Notes on a minibinder against a CMP/dCMP-type deaminase domain

Target, a CMP/dCMP-type deaminase domain-containing protein from the 50 kb inversion clade: MKTVMEEINVIKAKDGTVAVASAFAGHKEAIKDRDHKFLRKAIEEAYKGVECEDGGPFGAIIVCNDEIVAASHNMVLRNTDPTAHAEVTVIREACRKLKQIELSECEIYASCEPCPMCFGAIHLSRVKVRSKIWAL

Starting minibinder, 88 residues: DSPAVRTMLYTIQFLMNGKMSYEEVSRHVKLGFKWFKKMPKKEYKKILRAFIKYLKKASKDKKLSKEIKKDIRKIRRIFIKELKKVSQ

Backbone model:
Amino acid sequence: MKTVMEEINVIKAKDGTVAVASAFAGHKEAIKDRDHKFLRKAIEEAYKGVECEDGGPFGAIIVCNDEIVAASHNMVLRNTDPTAHAEVTVIREACRKLKQIELSECEIYASCEPCPMCFGAIHLSRVKVRSKIWAL
Amino acid sequence: DSPAVRTMLYTIQFLMNGKMSYEEVSRHVKLGFKWFKKMPKKEYKKILRAFIKYLKKASKDKKLSKEIKKDIRKIRRIFIKELKKVSQ
Repeated sequence: MKTVMEEINVIKAKDGTVAVASAFAGHKEAIKDRDHKFLRKAIEEAYKGVECEDGGPFGAIIVCNDEIVAASHNMVLRNTDPTAHAEVTVIREACRKLKQIELSECEIYASCEPCPMCFGAIHLSRVKVRSKIWAL
Repeated sequence: DSPAVRTMLYTIQFLMNGKMSYEEVSRHVKLGFKWFKKMPKKEYKKILRAFIKYLKKASKDKKLSKEIKKDIRKIRRIFIKELKKVSQ
């Protein structure tokens, strides 16, 4: 079954170019129930940000020892800051709460694949990424 | 390619997996429209059409329960109503 991303990519290509398949359309059972639980929370946070007009529908959470330590959403509009992505915001919040500059014992879940800036923040903070959620 | 589109796709997939209720998903979809309205009208229409087409296919997926397919049809109608509104 084609995904919405595949349908959109076909439209953008316009001239019969084969759309890049989204890894998510056929892999719902490959993601563990734990991953679904936390990804659901990131999605909820994304829409909370839209509802309160902080930014676009982009959410992220940081989990440490199976507990959500921080939940944040895109703050680009609220902060007038193009770098205030959900991932950067949640990393800052988690570090502040835990009084740590490294999150190597933690995982990050985001409502969409992080951009290059956000991957840089993830790398610097050592937080683990559940890459199969996006790489599939 | 839009991250907002991907967030909405995950939301709809959670409906299909039984991980989110129709009520939750419909609310999230409508909030997503609030964001999508900020883009150029032409691009917004393309996104709405893509979701409408995707949801039509999903509503015929034999792997999904009758209840989930019914909910998919309801979500699809929300997208159709929005497309008509944007096209006026």

The site spanned a target helix bearing Leu39, Arg40, Ile43, Tyr47 and Glu51, and the loops around Pro57 and Ser111. The binder's first helix set Thr7, Tyr10, Thr11 and Phe14 against this surface. Its second helix added His28, Leu31 and Trp35, with salt bridges from Glu24, Arg27 and Lys34 to target Arg40, Glu51 and Glu53, respectively. Every structure and effect on binding described here came from computation, not experiment.

Trial 1. Bearing the L64M swap, the binder was predicted to bind with about the same strength. Leu64 sat in a binder loop with no lasting contact to the target, and methionine, another nonpolar side chain, found none either. The starting design remained the current lead.

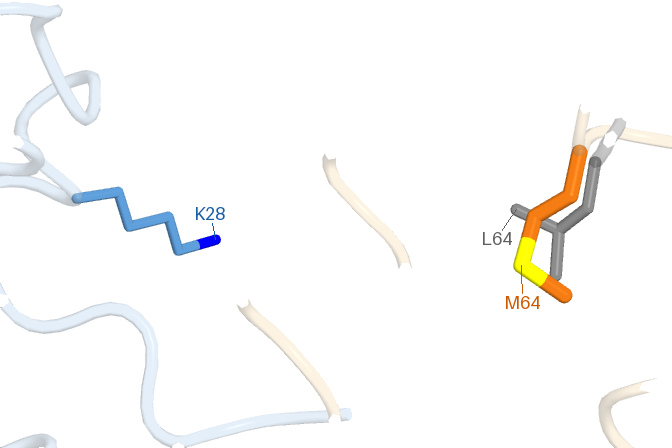
L64M with target Lys28, showing the old side chain in gray, the new one in orange and the target residue in blue. Dashes in these pictures mark polar contacts in a single prediction; some don't hold up in repeat predictions, and the text doesn't count them.

Trial 2. The entry for R6V+L9F+L31R listed its predicted effect on binding as unfavorable. In the binder's first helix, Arg6 had grazed target Cys112 and Glu113, whereas Val6 packed against Cys112. Position 9 had no stable partner before or after. In the second helix, Arg31 kept leucine's contacts with target Tyr47 and Glu51 and added a salt bridge to the latter. The pose shifted, but the contacts did not explain the loss. The swaps were dropped.

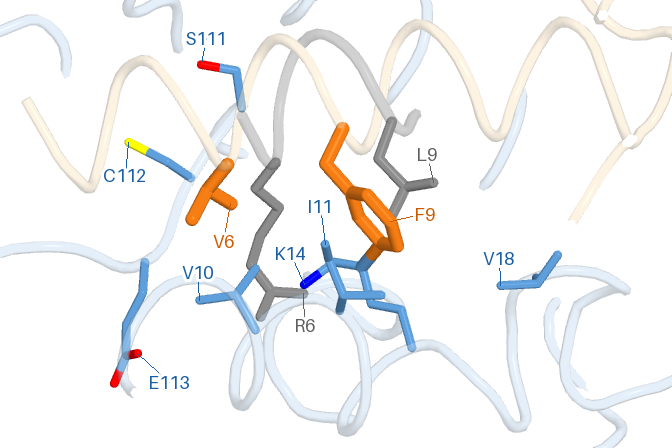
R6V and L9F, with target residues including Ile11, Cys112 and Glu113.

Trial 3. The R6H+L9E+L31Y variant was one to drop, with far worse computed binding. It could not be placed reliably on the target, so its contacts were unknown. An acid replacing nonpolar binder Leu9, or a bulky ring where Leu31 had met target Tyr47, might have been responsible, but the trial did not separate the swaps.

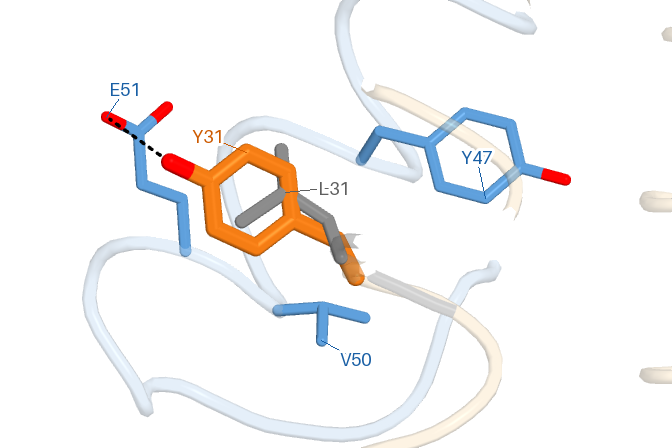
L31Y with target Tyr47, Val50 and Glu51.

Trial 4. The binder was altered by K34H+W35Q+A58R. Its predicted grip was thereby greatly loosened, and no dependable pose emerged. In the current lead, Lys34 paired with target Glu53, Trp35 lay over target Gly55, Gly56 and Pro57, and third-helix Ala58 brushed target Met1. Glycines leave backbone open to a flat ring, so losing tryptophan was a plausible cost, as was losing the charge pair. Nothing was kept.

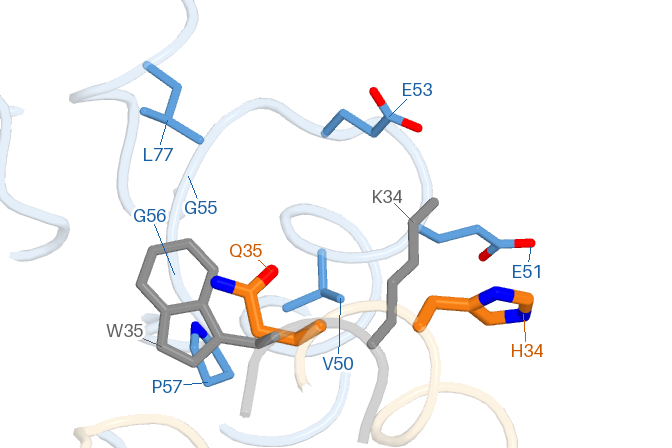
W35Q and K34H, with target residues including Glu53, Gly55, Gly56 and Pro57.

Trial 5. When F51Y was put into the binder, predicted affinity fell. Neither ring at this third-helix position held a contact with the target, yet the pose moved. The added hydroxyl may have disturbed the binder's own packing, though the contacts gave no direct explanation. Phe51 stayed.

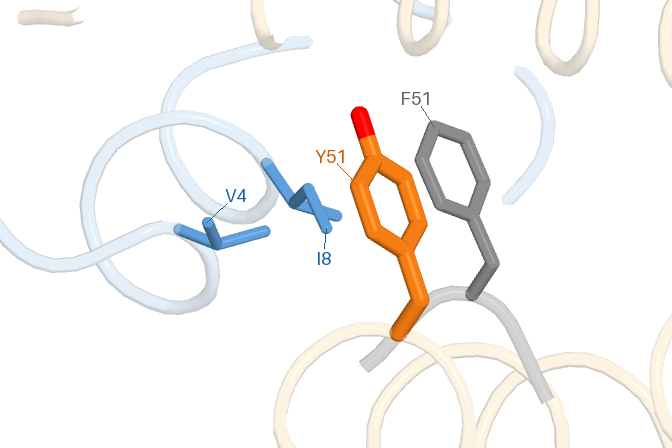
F51Y with target Val4 and Ile8.

Trial 6. Modelled binding after G32A remained comparable. Like glycine, alanine at this second-helix position only skimmed target Tyr47. As the pose shifted, binder Trp35 gained packing against target Leu77, while binder Lys34 lost its salt bridge to target Glu53. These changes may have offset each other, and the swap was not adopted.

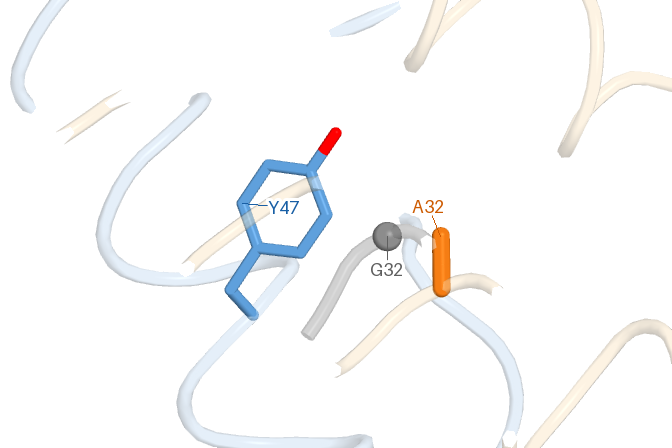
G32A with target Tyr47.

Trial 7. Bearing T7V+L31M+A50S, the binder was predicted to bind far less strongly, and its placement was uncertain. Binder Thr7 had hydrogen-bonded to target Pro57 and Ser111, which valine's side chain cannot do. Methionine put a more flexible chain in place of binder Leu31, and serine added polarity where third-helix Ala50 had lightly touched target Val4 and Ile8. No single swap could be blamed, and the set was discarded.

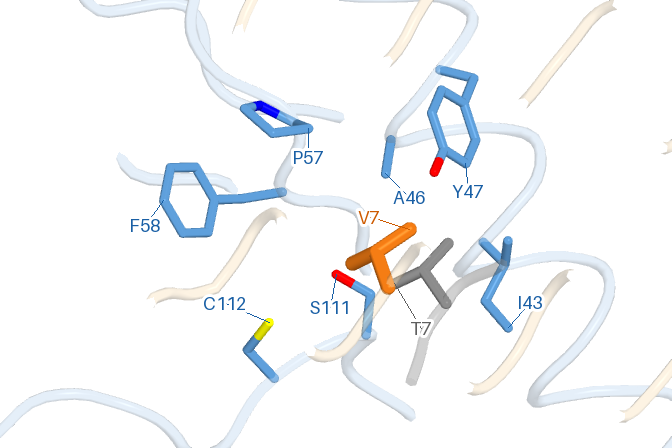
T7V, with target residues including Tyr47, Pro57, Phe58 and Ser111.

Trial 8. The entry for L31S+W35L+F51I listed a strongly unfavorable computed effect, with no trustworthy pose. The swaps shrank binder Leu31, which had rested on the target helix, Trp35, which had covered the target's glycine loop, and Phe51, which lay off the interface. Lost packing surface was a likely cause. The starting design was still the current lead.

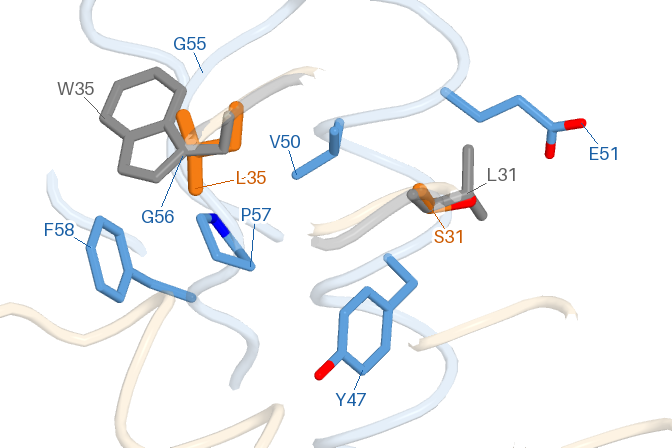
W35L and L31S laid onto the earlier design's pose, with target residues including Tyr47, Glu51, Gly56 and Pro57.

Trial 9. The T11M variant gave no real gain or loss in predicted binding. First-helix Thr11 had packed against target Tyr47 and hydrogen-bonded to it. Methionine gave up that bond but reached target Ile43 as well, while binder Thr7 lost its bond to the backbone of target Ser111. Extra nonpolar contact seemed to balance the polar losses. Thr11 was retained.

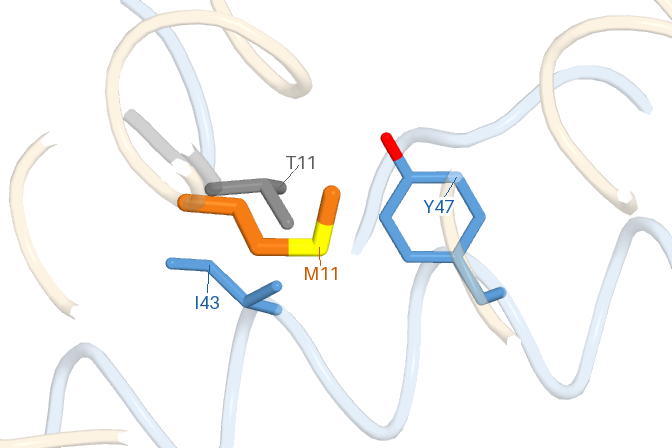
T11M with target Ile43 and Tyr47.

Trial 10. The binder was altered by H28M, and its modelled grip tightened. Second-helix His28 had leaned on target Tyr47 alone, whereas Met28 reached both Glu44 and Tyr47. The pose adjusted, bringing binder Leu9 against target Ile11 and binder Ile47 against target Val4. A flexible nonpolar chain probably fitted along the target helix better than the polar ring had. This variant became the current lead.

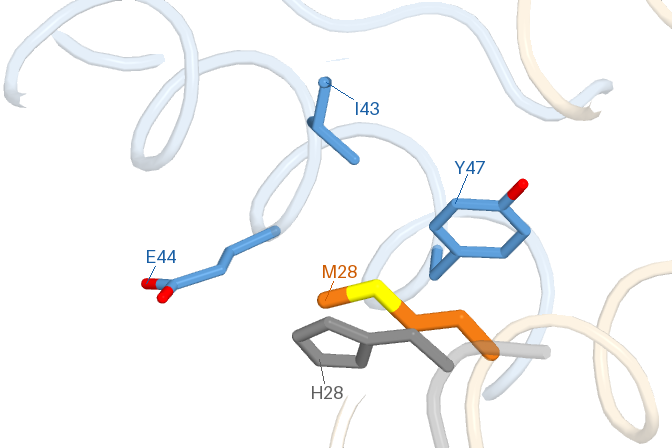
H28M with target Ile43, Glu44 and Tyr47.

Trial 11. When Q13R was put into the current lead, computed affinity rose. First-helix Gln13 had no regular partner, and the longer arginine only just reached target Leu136. Nearby, binder Tyr10 and Phe14 both gained packing against target Ile133, and Phe14 also met Leu136. The benefit may therefore have come through these neighbors. Q13R was carried forward with H28M.

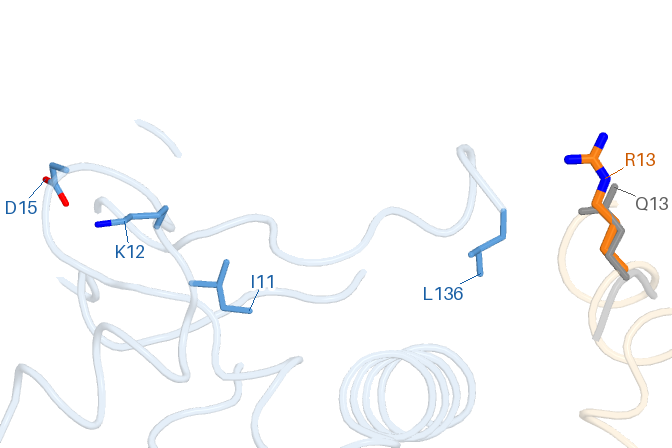
Q13R with target Ile11, Lys12, Asp15 and Leu136.

Trial 12. Predicted binding after T7V+M8L+M28H remained comparable. Binder Val7 traded threonine's hydrogen bonds and its packing against target Tyr47 and Pro57 for contact with Phe58, Ser111 and Cys112. Binder Leu8, like methionine, merely grazed target Tyr47, and the restored His28 kept Tyr47 but lost target Ile43 and Glu44. Elsewhere, binder Trp35 gained target Val50, while binder Ala4, Thr11 and Lys34 lost some packing. Since Met28 had helped earlier, the first-helix swaps may have made up for its removal. The current lead was unchanged.

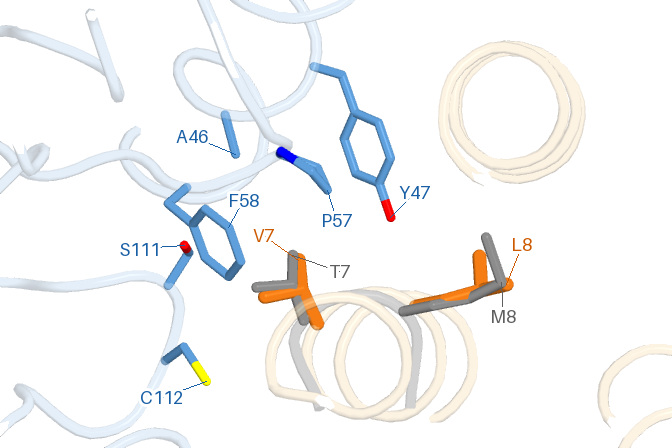
T7V and M8L, with target residues including Tyr47, Phe58, Ser111 and Cys112.

Trial 13. Bearing Y10D, the binder was expected to bind far less strongly. Its first-helix Tyr10 had nestled against target Cys112, Ile133 and Trp134, but aspartate made only glancing contact with target Ile43 and Ser111. Binder Phe14 also lost target Ile133, and binder Met28 lost target Ile43. A short, charged side chain was probably costly to strip of water on this largely nonpolar patch. The swap was rejected.

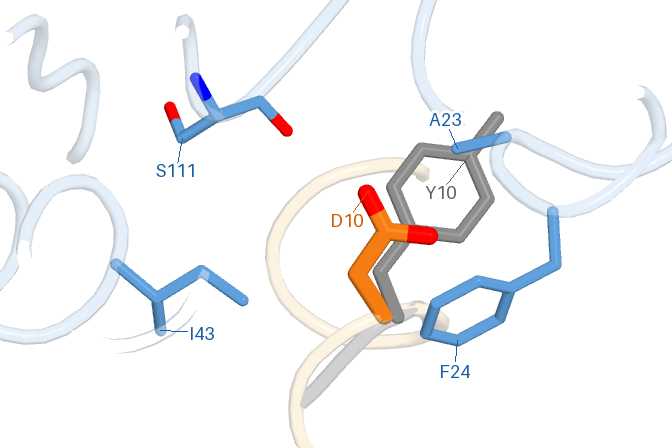
Y10D, with the old binder laid onto the new pose, and target Ala23, Phe24, Ile43 and Ser111.

Trial 14. The entry for L31Y listed its predicted effect as strongly unfavorable. Tyrosine kept this second-helix position's packing against target Tyr47 and Glu51 and added a hydrogen bond to Glu51, so the contacts did not account for the drop. The larger, rigid ring may have fitted poorly, and could also have contributed to the loss in trial 3. Leu31 stayed.

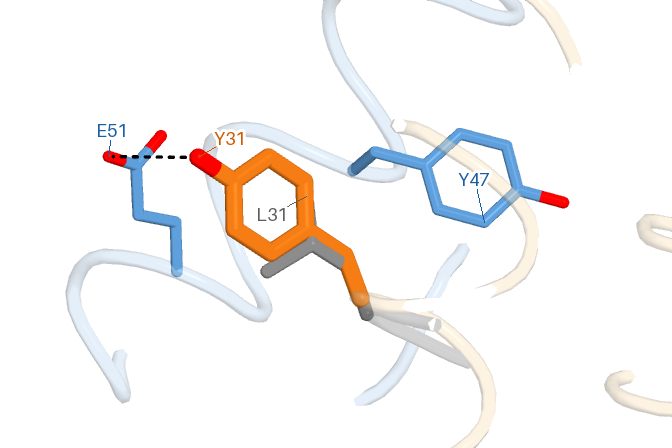
L31Y with target Tyr47 and Glu51.

Trial 15. The M8I variant was dropped, with worse modelled binding. Both side chains at this first-helix position scarcely reached target Tyr47, but binder Thr11 lost its packing against target Ile43. Unlike methionine or leucine, isoleucine branches next to the backbone, which may have changed how the helix sat.

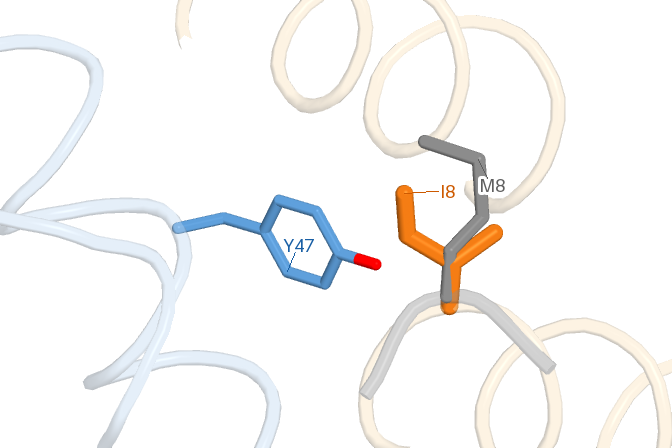
M8I with target Tyr47.

Trial 16. The binder was altered by T7D+E24D+L31E. Its computed grip loosened sharply, leaving no reliable pose to inspect. Judging from the current lead, Asp7 would bring a charge beside target Tyr47 and Pro57, Asp24 would shorten the reach to target Arg40, and Glu31 would face the like charge of target Glu51. Any of these could have hurt, and none was kept.

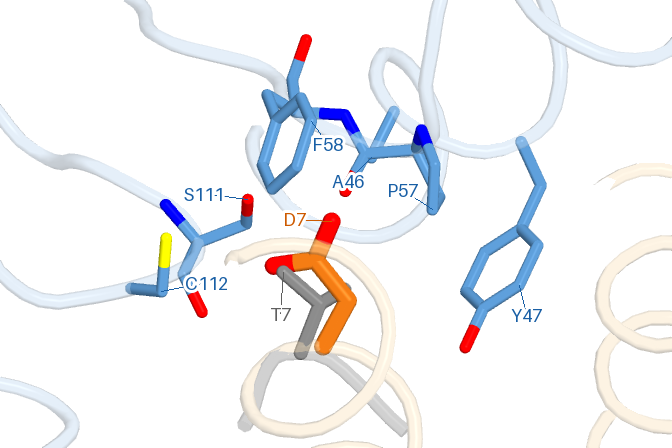
T7D laid onto the earlier design's pose, with target residues including Tyr47, Pro57, Phe58 and Ser111.

Trial 17. When T7V+M8L+Y10L was put into the binder's first helix, predicted affinity rose. Val7 gave up threonine's hydrogen bonds and settled against target Tyr47, Phe58, Ser111 and Cys112, while Leu8 only brushed Tyr47. Binder Leu10 left tyrosine's partners for target Leu39, Ile43 and Ser111, and binder Phe14 lost target Ile133. Nonpolar packing between the target's helix and loops apparently outweighed the losses. Trial 12 differed at both positions 10 and 28, so Y10L could not take sole credit. All three swaps were kept.

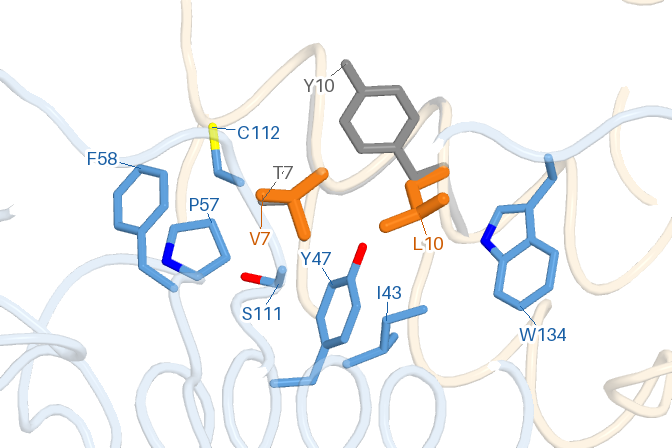
T7V and Y10L, with the old binder laid onto the new pose, and target residues including Ile43, Tyr47, Phe58, Ser111 and Trp134.

The best design overall carried T7V+M8L+Y10L+Q13R+H28M. Its interface was modelled with confidence, and it was predicted to bind far better than the start.

Final sequence: DSPAVRVLLLTIRFLMNGKMSYEEVSRMVKLGFKWFKKMPKKEYKKILRAFIKYLKKASKDKKLSKEIKKDIRKIRRIFIKELKKVSQ

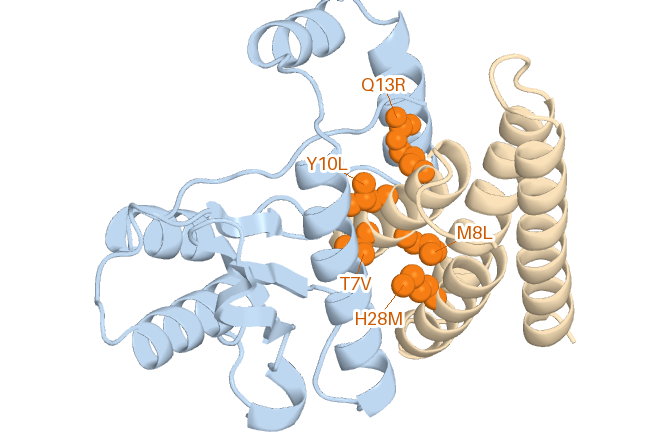
The whole final complex, with the target in pale blue, the binder in pale orange and side chains that differ from the start as orange spheres.

The predictions favored a mostly nonpolar binder face over target Leu39, Ile43, Tyr47 and Phe58. Binder Val7, Leu10, Phe14, Met20, Met28 and Leu31 carried it, with Thr11 hydrogen-bonding to target Tyr47, although methionine served about equally there. Single swaps supported flexible methionine at binder position 28 and arginine at the peripheral position 13, while Val7, Leu8 and Leu10 were supported as a set. The best design also kept the broad ring of Trp35 over the target's glycine loop, and a rim of complementary charges: binder Arg6, Lys19, Glu24, Arg27 and Lys34 opposite target Glu7, Asp33, Arg40, Glu51 and Glu53, respectively.

In the binder, the predictions argued against aspartate at 10, isoleucine at 8, and tyrosine at 31 or 51. Smaller residues at 35, aspartate at 7 and the other replacements for Leu31 fared poorly too, but were tried only in combination. Overall, they favored well-fitting nonpolar side chains at the center of the site, with charge kept to its edge.